# Side-chain swaps in a minibinder against a DUF1554 protein

The target is a DUF1554 domain-containing protein from a Deltaproteobacteria bacterium, possibly a single domain of it.

Target sequence: MRGALPATVGRFNFNAQLGLPGANAACKANFACSQACTRQQLQAAPTSELAGLKDINTTTVTSFWAIDSTAPILQQCNDDAVGGSGLNWEYGTAHTASRGQQMTLNNSTGVLGPVVGGIQCNIAGTSWVGCCQ

The binding site combines target loops, including P72 to S85 and Y91 to A97, with strands carrying R99, Q101 and V116 to Q120. The binder has 67 residues, and its N-terminal loop, helix 1, connecting loop and helix 2 all approach this surface.

Starting binder: SSSQFENFTDEQLEELIQDLENLLAGLDNGEPAANPKAGTPAGRARIRRLRRDAREFLRRRRRRRRQ

A model of the two together, with the target as the first chain:
């Protein structure tokens, strides 16, 4: 774990680049040789790396998008099932039924909660993207 | 498949179903969708299918929990 990008809805847009490519590029730009953390990488991170974590804007990180290519498409903020873009973390509408998975972070201890699915990708579903090497 | 809903709570499934109902109602009333594919016959069919699958999953899970 190298750090975190600013909190975002499940439609990743970092420096006008969408989806996982945008998150990966933003991670690399801020933390050399990094990319967006997968769920597995977050769960493998030592609690000492997650305790007290702040994003690049010094905002306290309290959750992560659980990026997991093995999860169902409905859980990857992909709106293909509702006629959208069909790209992960790029849902295209404020009214989309797209969902995502998240893990809460106890910031003081660095302990991650379990993967929770069914999280709305739009207004109610903001969370952080970690940057991992 | 039913696996896509396994880690939804009952409340999250109800919320998803409501979001799909609202989306379909808006499309039926001529409201523009942010994604134009949602308003096509194929798009509406996919939305109805997801709603049906979510309703069936919730119904089956509630039945199992009463046994």
């Amino acid at each position: 774990m190298r750090g975190a990008l600013p909190a975002t809805v499940g439609r990743f847009n970092f420096n006008a680049q969408l989806g996982l490519p945008g998150a990966n590029a933003a991670c690399k730009a801020n933390f050399a040789c990094s990319q967006a953390c997968t769920r597995q990488q977050l769960q493998a991170a030592p609690t000492s790396e997650l305790a007290g974590l702040k994003d690049i804007n010094t905002t306290t990180v309290t959750s992560f998008w659980a990026i997991d290519s093995t999860a169902p498409i409905l859980q990857q903020c992909n709106d293909d099932a509702v006629g959208g873009s069909g790209l992960n973390w790029e849902y295209g509408t404020a009214h989309t039924a797209s969902r995502g998975q998240q893990m809460t972070l106890n910031n003081s201890t660095g302990v991650l909660g379990p993967v929770v699915g069914g999280i709305q990708c739009n207004i109610a579903g903001t969370s952080w993207v970690g940057c991992c090497q | 498949s039913s696996s896509q809903f396994e880690n939804f709570t009952d409340e999250q499934l109800e919320e998803l179903i409501q979001d799909l109902e609202n989306l379909l109602a808006g499309l039926d009333n001529g409201e523009p969708a942010a994604n134009p594919k949602a308003g096509t016959p194929a798009g509406r069919a996919r939305i109805r299918r997801l709603r049906r699958d979510a309703r069936e999953f919730l119904r089956r899970r509630r039945r199992r929990r009463r046994q």

All structures and effects here come from computer prediction, and real binding may differ. Each candidate makes its swaps in the best design so far and is compared with it.

## L27V

Binder L27, in helix 1, makes no lasting contact with the target. With valine, predicted binding is stronger, and the swap is kept. V27 also stays clear of the target, though binder D19 gains contact with target A97, so any benefit is probably indirect.

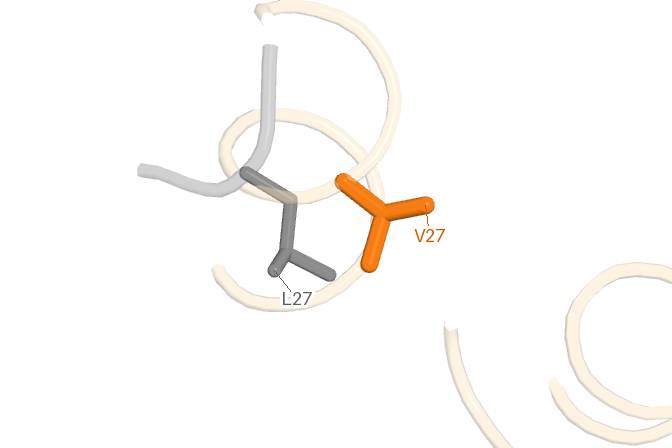
L27V, with no target residue near enough to draw; close-ups show old side chains in gray, new ones in orange and target residues in blue. Dashes in these pictures mark polar contacts in a single prediction; only those that persist from model to model count as bonds in the text.

## F5K and E15K

Binder F5, in the N-terminal loop, rests on target L74, while E15 in helix 1 hydrogen-bonds to target Q120. The double lysine candidate underperforms badly in silico and cannot be placed reliably. Lost hydrophobic contact or repulsion near target R99 could be responsible.

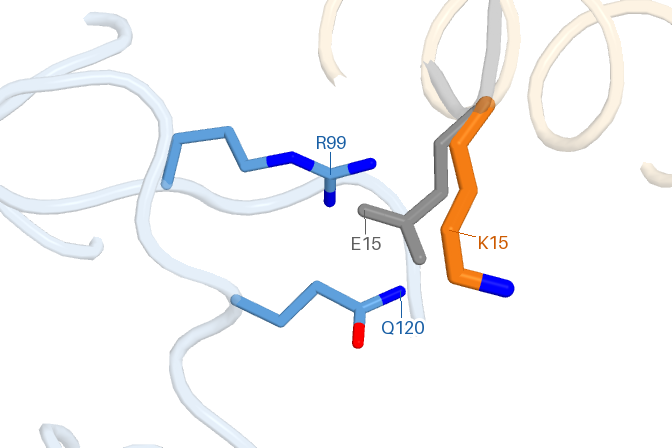
E15K overlaid on the earlier pose, with target R99 and Q120.

## F8L

The ring of binder loop residue F8 lies against target L74, Q75, R99 and G118. Leucine is predicted to be severely damaging, leaving the binding mode uncertain. It is still hydrophobic, so the ring's size and flat face probably matter.

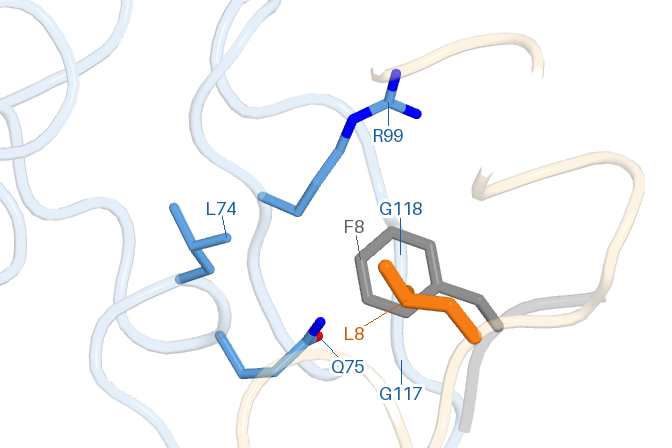
F8L with target L74, Q75, R99, G117 and G118.

## Q4D

Binder Q4, near the N-terminus, leans on target P72. Predicted binding is much weaker with aspartate, and no dependable complex emerges. A short, charged side chain may be a poor partner for proline's nonpolar ring.

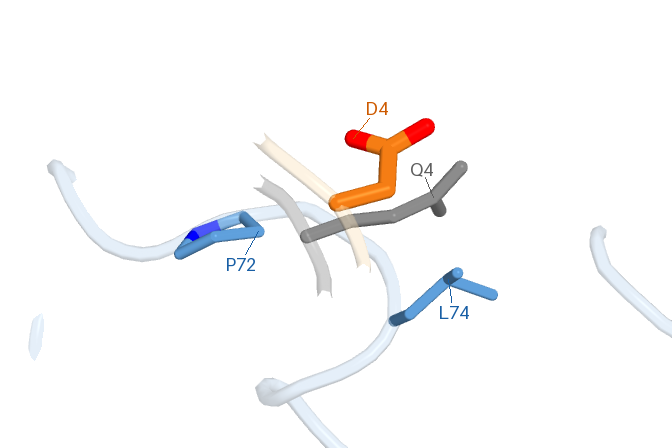
Q4D with target P72 and L74.

## S3A

Binder loop residue S3 only grazes target P72. Alanine reduces predicted binding and has no persistent target contact. So marginal an interaction hardly explains the loss.

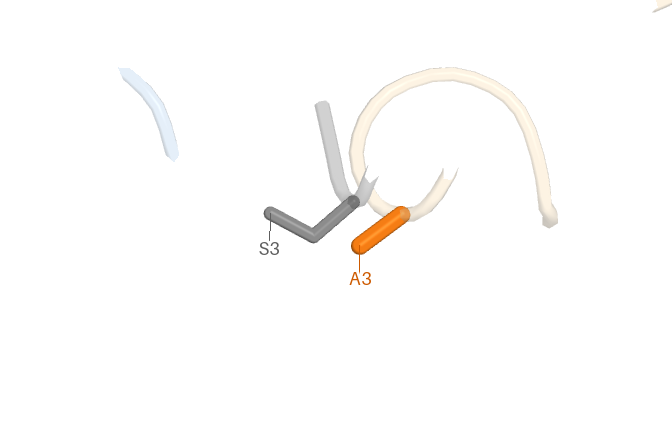
S3A, with no target residue in drawing range.

## N7H and A34F

Binder N7 forms a backbone-to-backbone hydrogen bond with target G117, and A34 in the connecting loop brushes target A94. Together the swaps sharply reduce predicted binding, and the model finds no convincing placement. Either bulkier ring might crowd the interface.

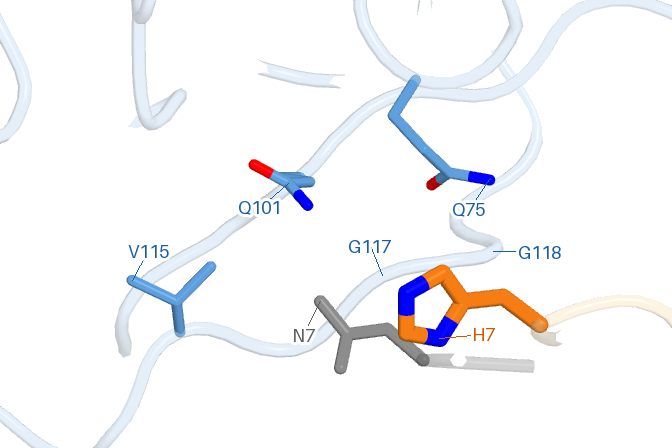
N7H with target Q75, Q101, V115, G117 and G118.

## L20Q

Binder L20, in helix 1, sits lightly against target V82 and A97. The glutamine candidate falls far behind in silico, with an unresolved binding mode. Leucine may complete a nonpolar patch or support the binder's fold, roles that suit an amide poorly.

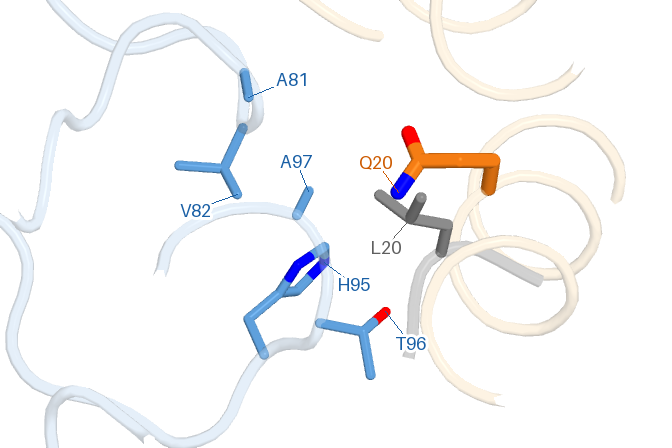
L20Q with target A81, V82, H95, T96 and A97.

## F5H and L50G

Binder F5 and helix 2 residue L50 both press on target L74. Predicted binding is far weaker after these swaps, and the complex is poorly defined. Both reduce hydrophobic cover for that leucine, and glycine may also loosen the helix.

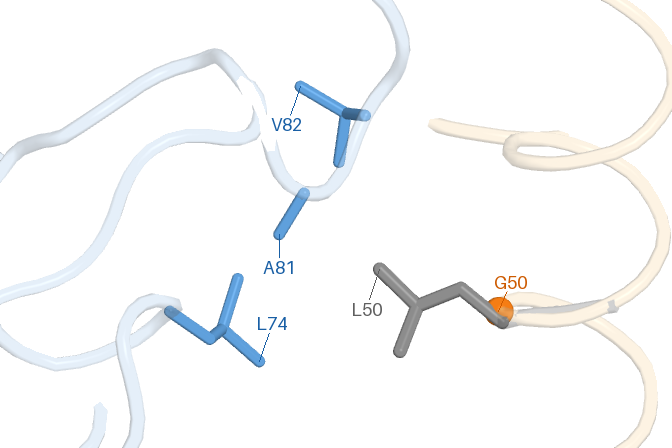
L50G overlaid on the earlier pose, with target L74, A81 and V82.

## Q4E and D19P

Binder Q4 touches target P72, while D19 in helix 1 meets target T96 and A97 and forms a salt bridge with R99. The pair is predicted to be highly damaging, with no trustworthy pose. Proline removes the bridging charge and tends to break helices, but the new acid at position 4 may also contribute.

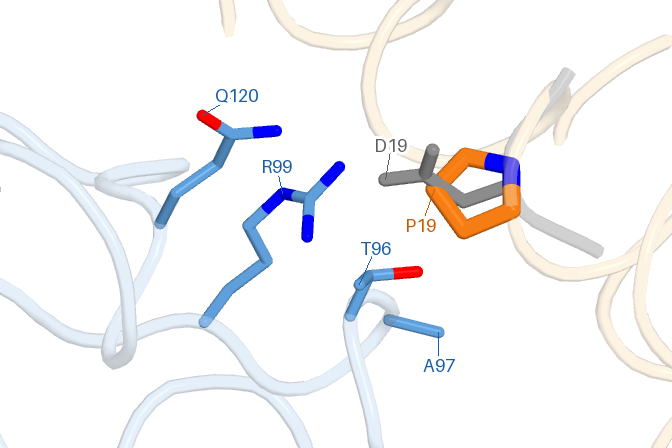
D19P overlaid on the earlier pose, with target T96, A97, R99 and Q120.

## E15S

Binder E15 lies against target Q120 and hydrogen-bonds to it. With serine, predicted binding is essentially unchanged, and the swap is not adopted. S15 just skims target R99 and Q120, and binder K37 loses contact with target G84. The glutamate's hydrogen bond appears dispensable.

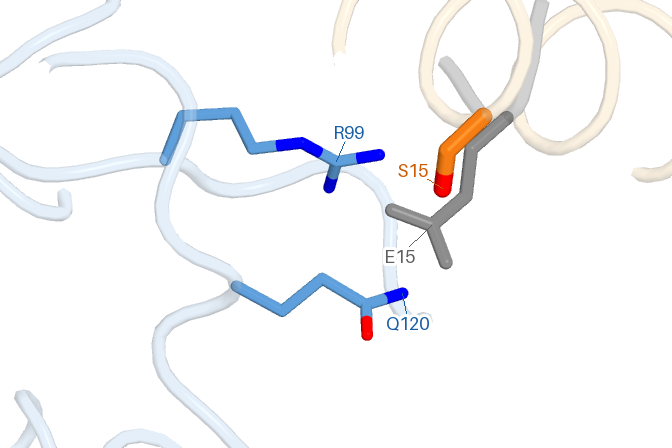
E15S with target R99 and Q120.

## Q4E and L23N

Binder Q4 contacts target P72, and L23 in helix 1 rests on target H95. This candidate underperforms by a wide margin in silico and has no settled placement. An acid at position 4 is again a suspect, though losing leucine's nonpolar surface could matter too.

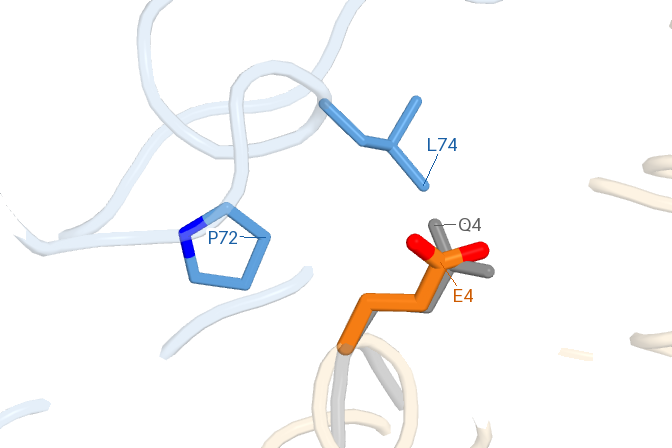
Q4E overlaid on the earlier pose, with target P72 and L74.

## Q12N

Binder Q12, in helix 1, hydrogen-bonds to the backbone of target G117 and lies against G118. Asparagine makes predicted binding much stronger and is carried forward.

N12 keeps both interactions. Binder N7 gains hydrogen bonds to target Q75 and Q101, and binder F8 now reaches target G117. An amide shorter by one methylene plausibly lets the neighboring loop settle closer to this glycine-rich strand.

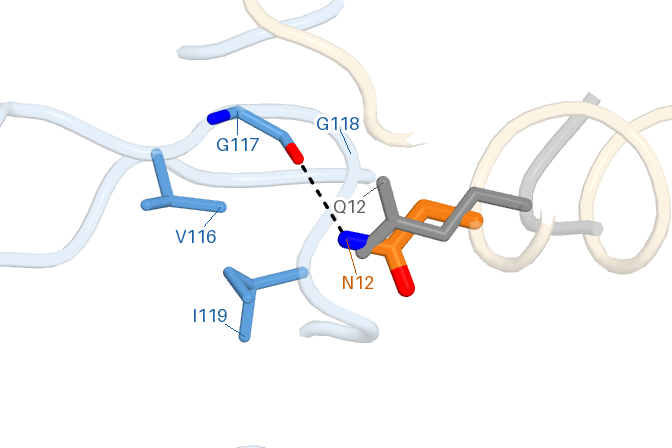
Q12N with target V116, G117, G118 and I119.

## N7M

Binder N7 now hydrogen-bonds to target Q75 and Q101, besides pairing with the G117 backbone. Methionine is predicted to be damaging. It retains the backbone bond and touches target V115, while binder N35 gains a hydrogen bond to target D79. These gains apparently do not offset losing a small amide beside the target's glutamines.

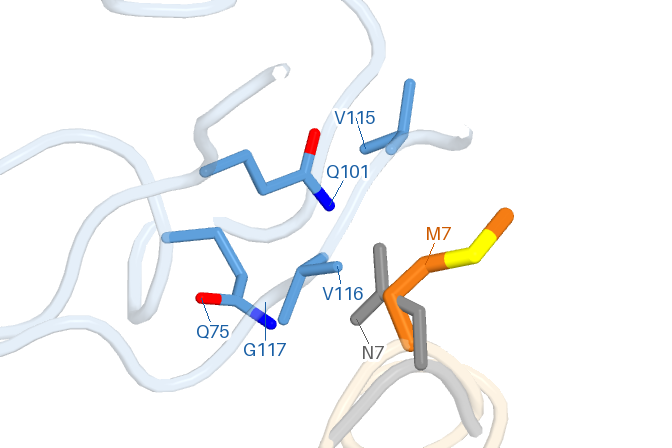
N7M with target Q75, Q101, V115, V116 and G117.

## S3E

Binder S3 has no regular target partner at this stage. Glutamate is predicted to be tolerated, without a gain, so serine stays. E3 makes no lasting contact either, suggesting that this position is exposed enough to take a charge.

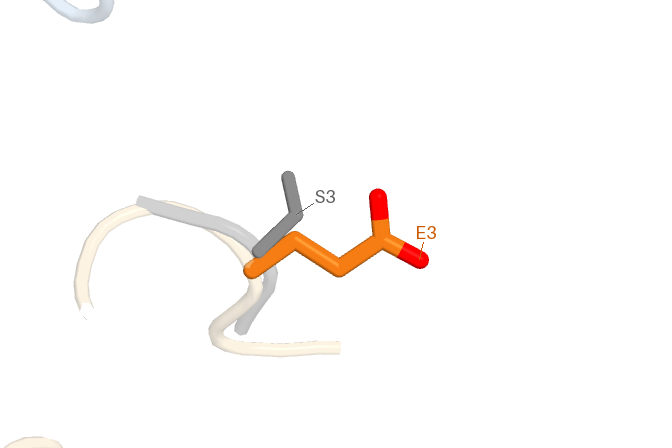
S3E, with no target residue close enough to show.

## E6V and A34E

Binder loop residues E6 and A34 both lack stable target contacts here. The candidate outperforms the best design so far in silico, and both swaps are retained.

V6 rests on target P72 and hydrogen-bonds through its backbone to Q75, while E34 meets target T93. Binder K37 gains a salt bridge with target D79. Binder N7 trades its bonds to target Q75 and Q101 for contact with V115 and V116, and binder Q4 leaves target P72. Valine seems a natural partner for proline, but neither swap can take sole credit.

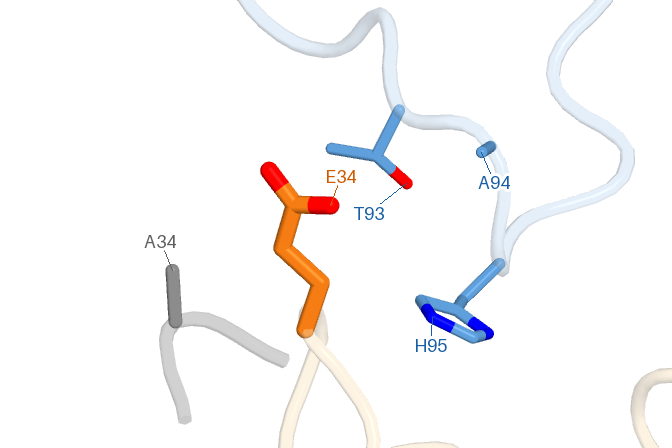
A34E, the old binder overlaid on the new pose, with target T93, A94 and H95.

## E34N

Binder E34 sits against target T93. Predicted binding is weaker with asparagine. N34 still touches T93, but binder K37 loses its salt bridge with target D79, and binder A38 leaves target V82. Glutamate's length or charge may help position the connecting loop.

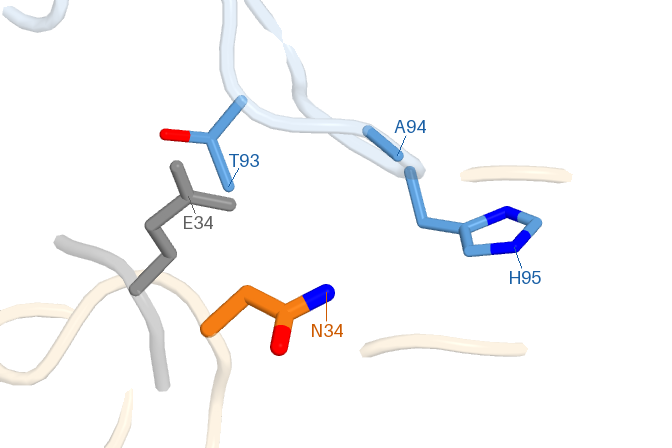
E34N with target T93, A94 and H95.

## L50Y

Binder L50 nestles against target L74 and A81. The tyrosine candidate underperforms in silico, although Y50 keeps both partners.

Binder F5 and V6 lose contact with target L74 and P72, respectively, and binder Q4 gives up its backbone bond to target Q75 while returning to P72. Binder E15 gains a salt bridge with target R99, and binder D19 touches target T96. The larger ring may displace the N-terminal loop.

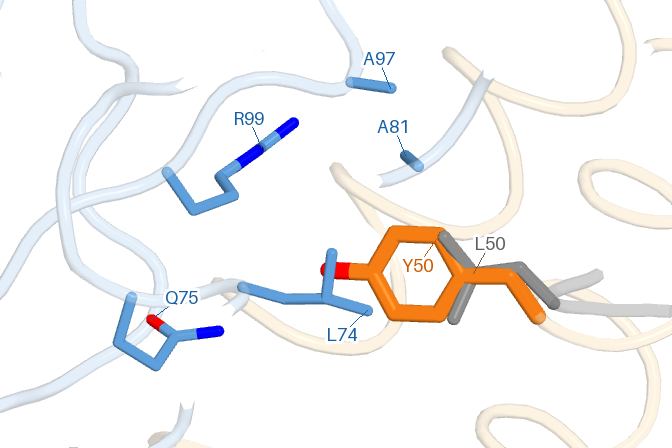
L50Y with target L74, Q75, A81, A97 and R99.

## L50M

The starting point is again binder L50 against target L74 and A81. Predicted binding is reduced with methionine. M50 touches only L74, and the salt bridge from binder K37 to target D79 disappears. Branched leucine probably fills this space better than a flexible, unbranched chain.

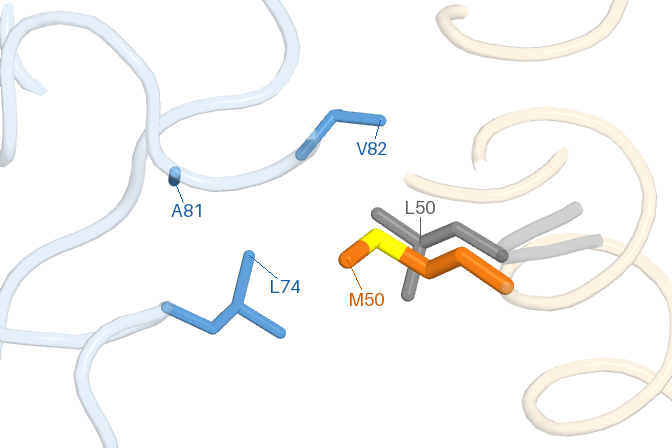
L50M with target L74, A81 and V82.

## Q4V and L50M

Binder Q4 hydrogen-bonds through its backbone to target Q75, and L50 contacts target L74 and A81. The combination weakens predicted binding.

V4 keeps the backbone bond and adds contact with target P72 and L74, but binder F5 and V6 lose their hold there, and M50 again misses target A81. Binder N7 regains its bonds to target Q75 and Q101, and binder E34 bonds to the target A94 backbone. Since L50M underperforms alone, valine's own effect is unclear.

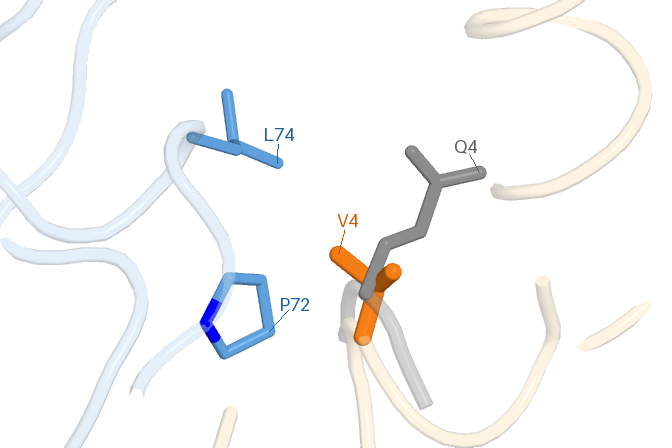
Q4V with target P72 and L74.

## What the predictions favor

The best design overall carries E6V, Q12N, L27V and A34E. It far outperforms the starting binder in silico, and its interface is modelled with confidence.

Final binder: SSSQFVNFTDENLEELIQDLENLLAGVDNGEPAENPKAGTPAGRARIRRLRRDAREFLRRRRRRRRQ

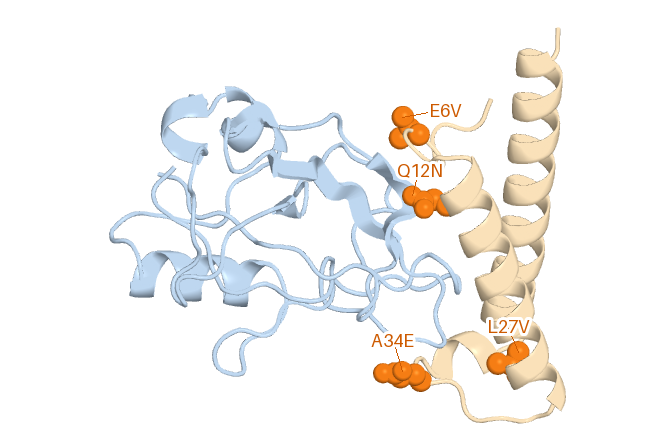
The final complex, with the target in pale blue, the binder in pale orange and changed side chains as orange spheres.

Along the target's G117 and G118, the predictions favor a close approach: an aromatic ring at binder position 8 and short amides at 7 and 12. Around target P72, L74, A81, V82 and A97, they favor fitted nonpolar side chains, especially binder L20 and L50. Binder F5, V6 and I47 also cover this surface, though their individual contributions are not isolated.

Charges complement the target in the final model, with binder D19 meeting target R99, and binder K37 and R46 meeting target D79 and D80. Glutamate is preferred to asparagine at binder position 34, while position 15 accepts serine and position 3 accepts glutamate.

The predictions argue against an acid at binder position 4, alanine at 3, methionine at 7, leucine at 8, glutamine at 20, and tyrosine or methionine at 50. Added contacts deserve caution when they come at the expense of the fit around target L74.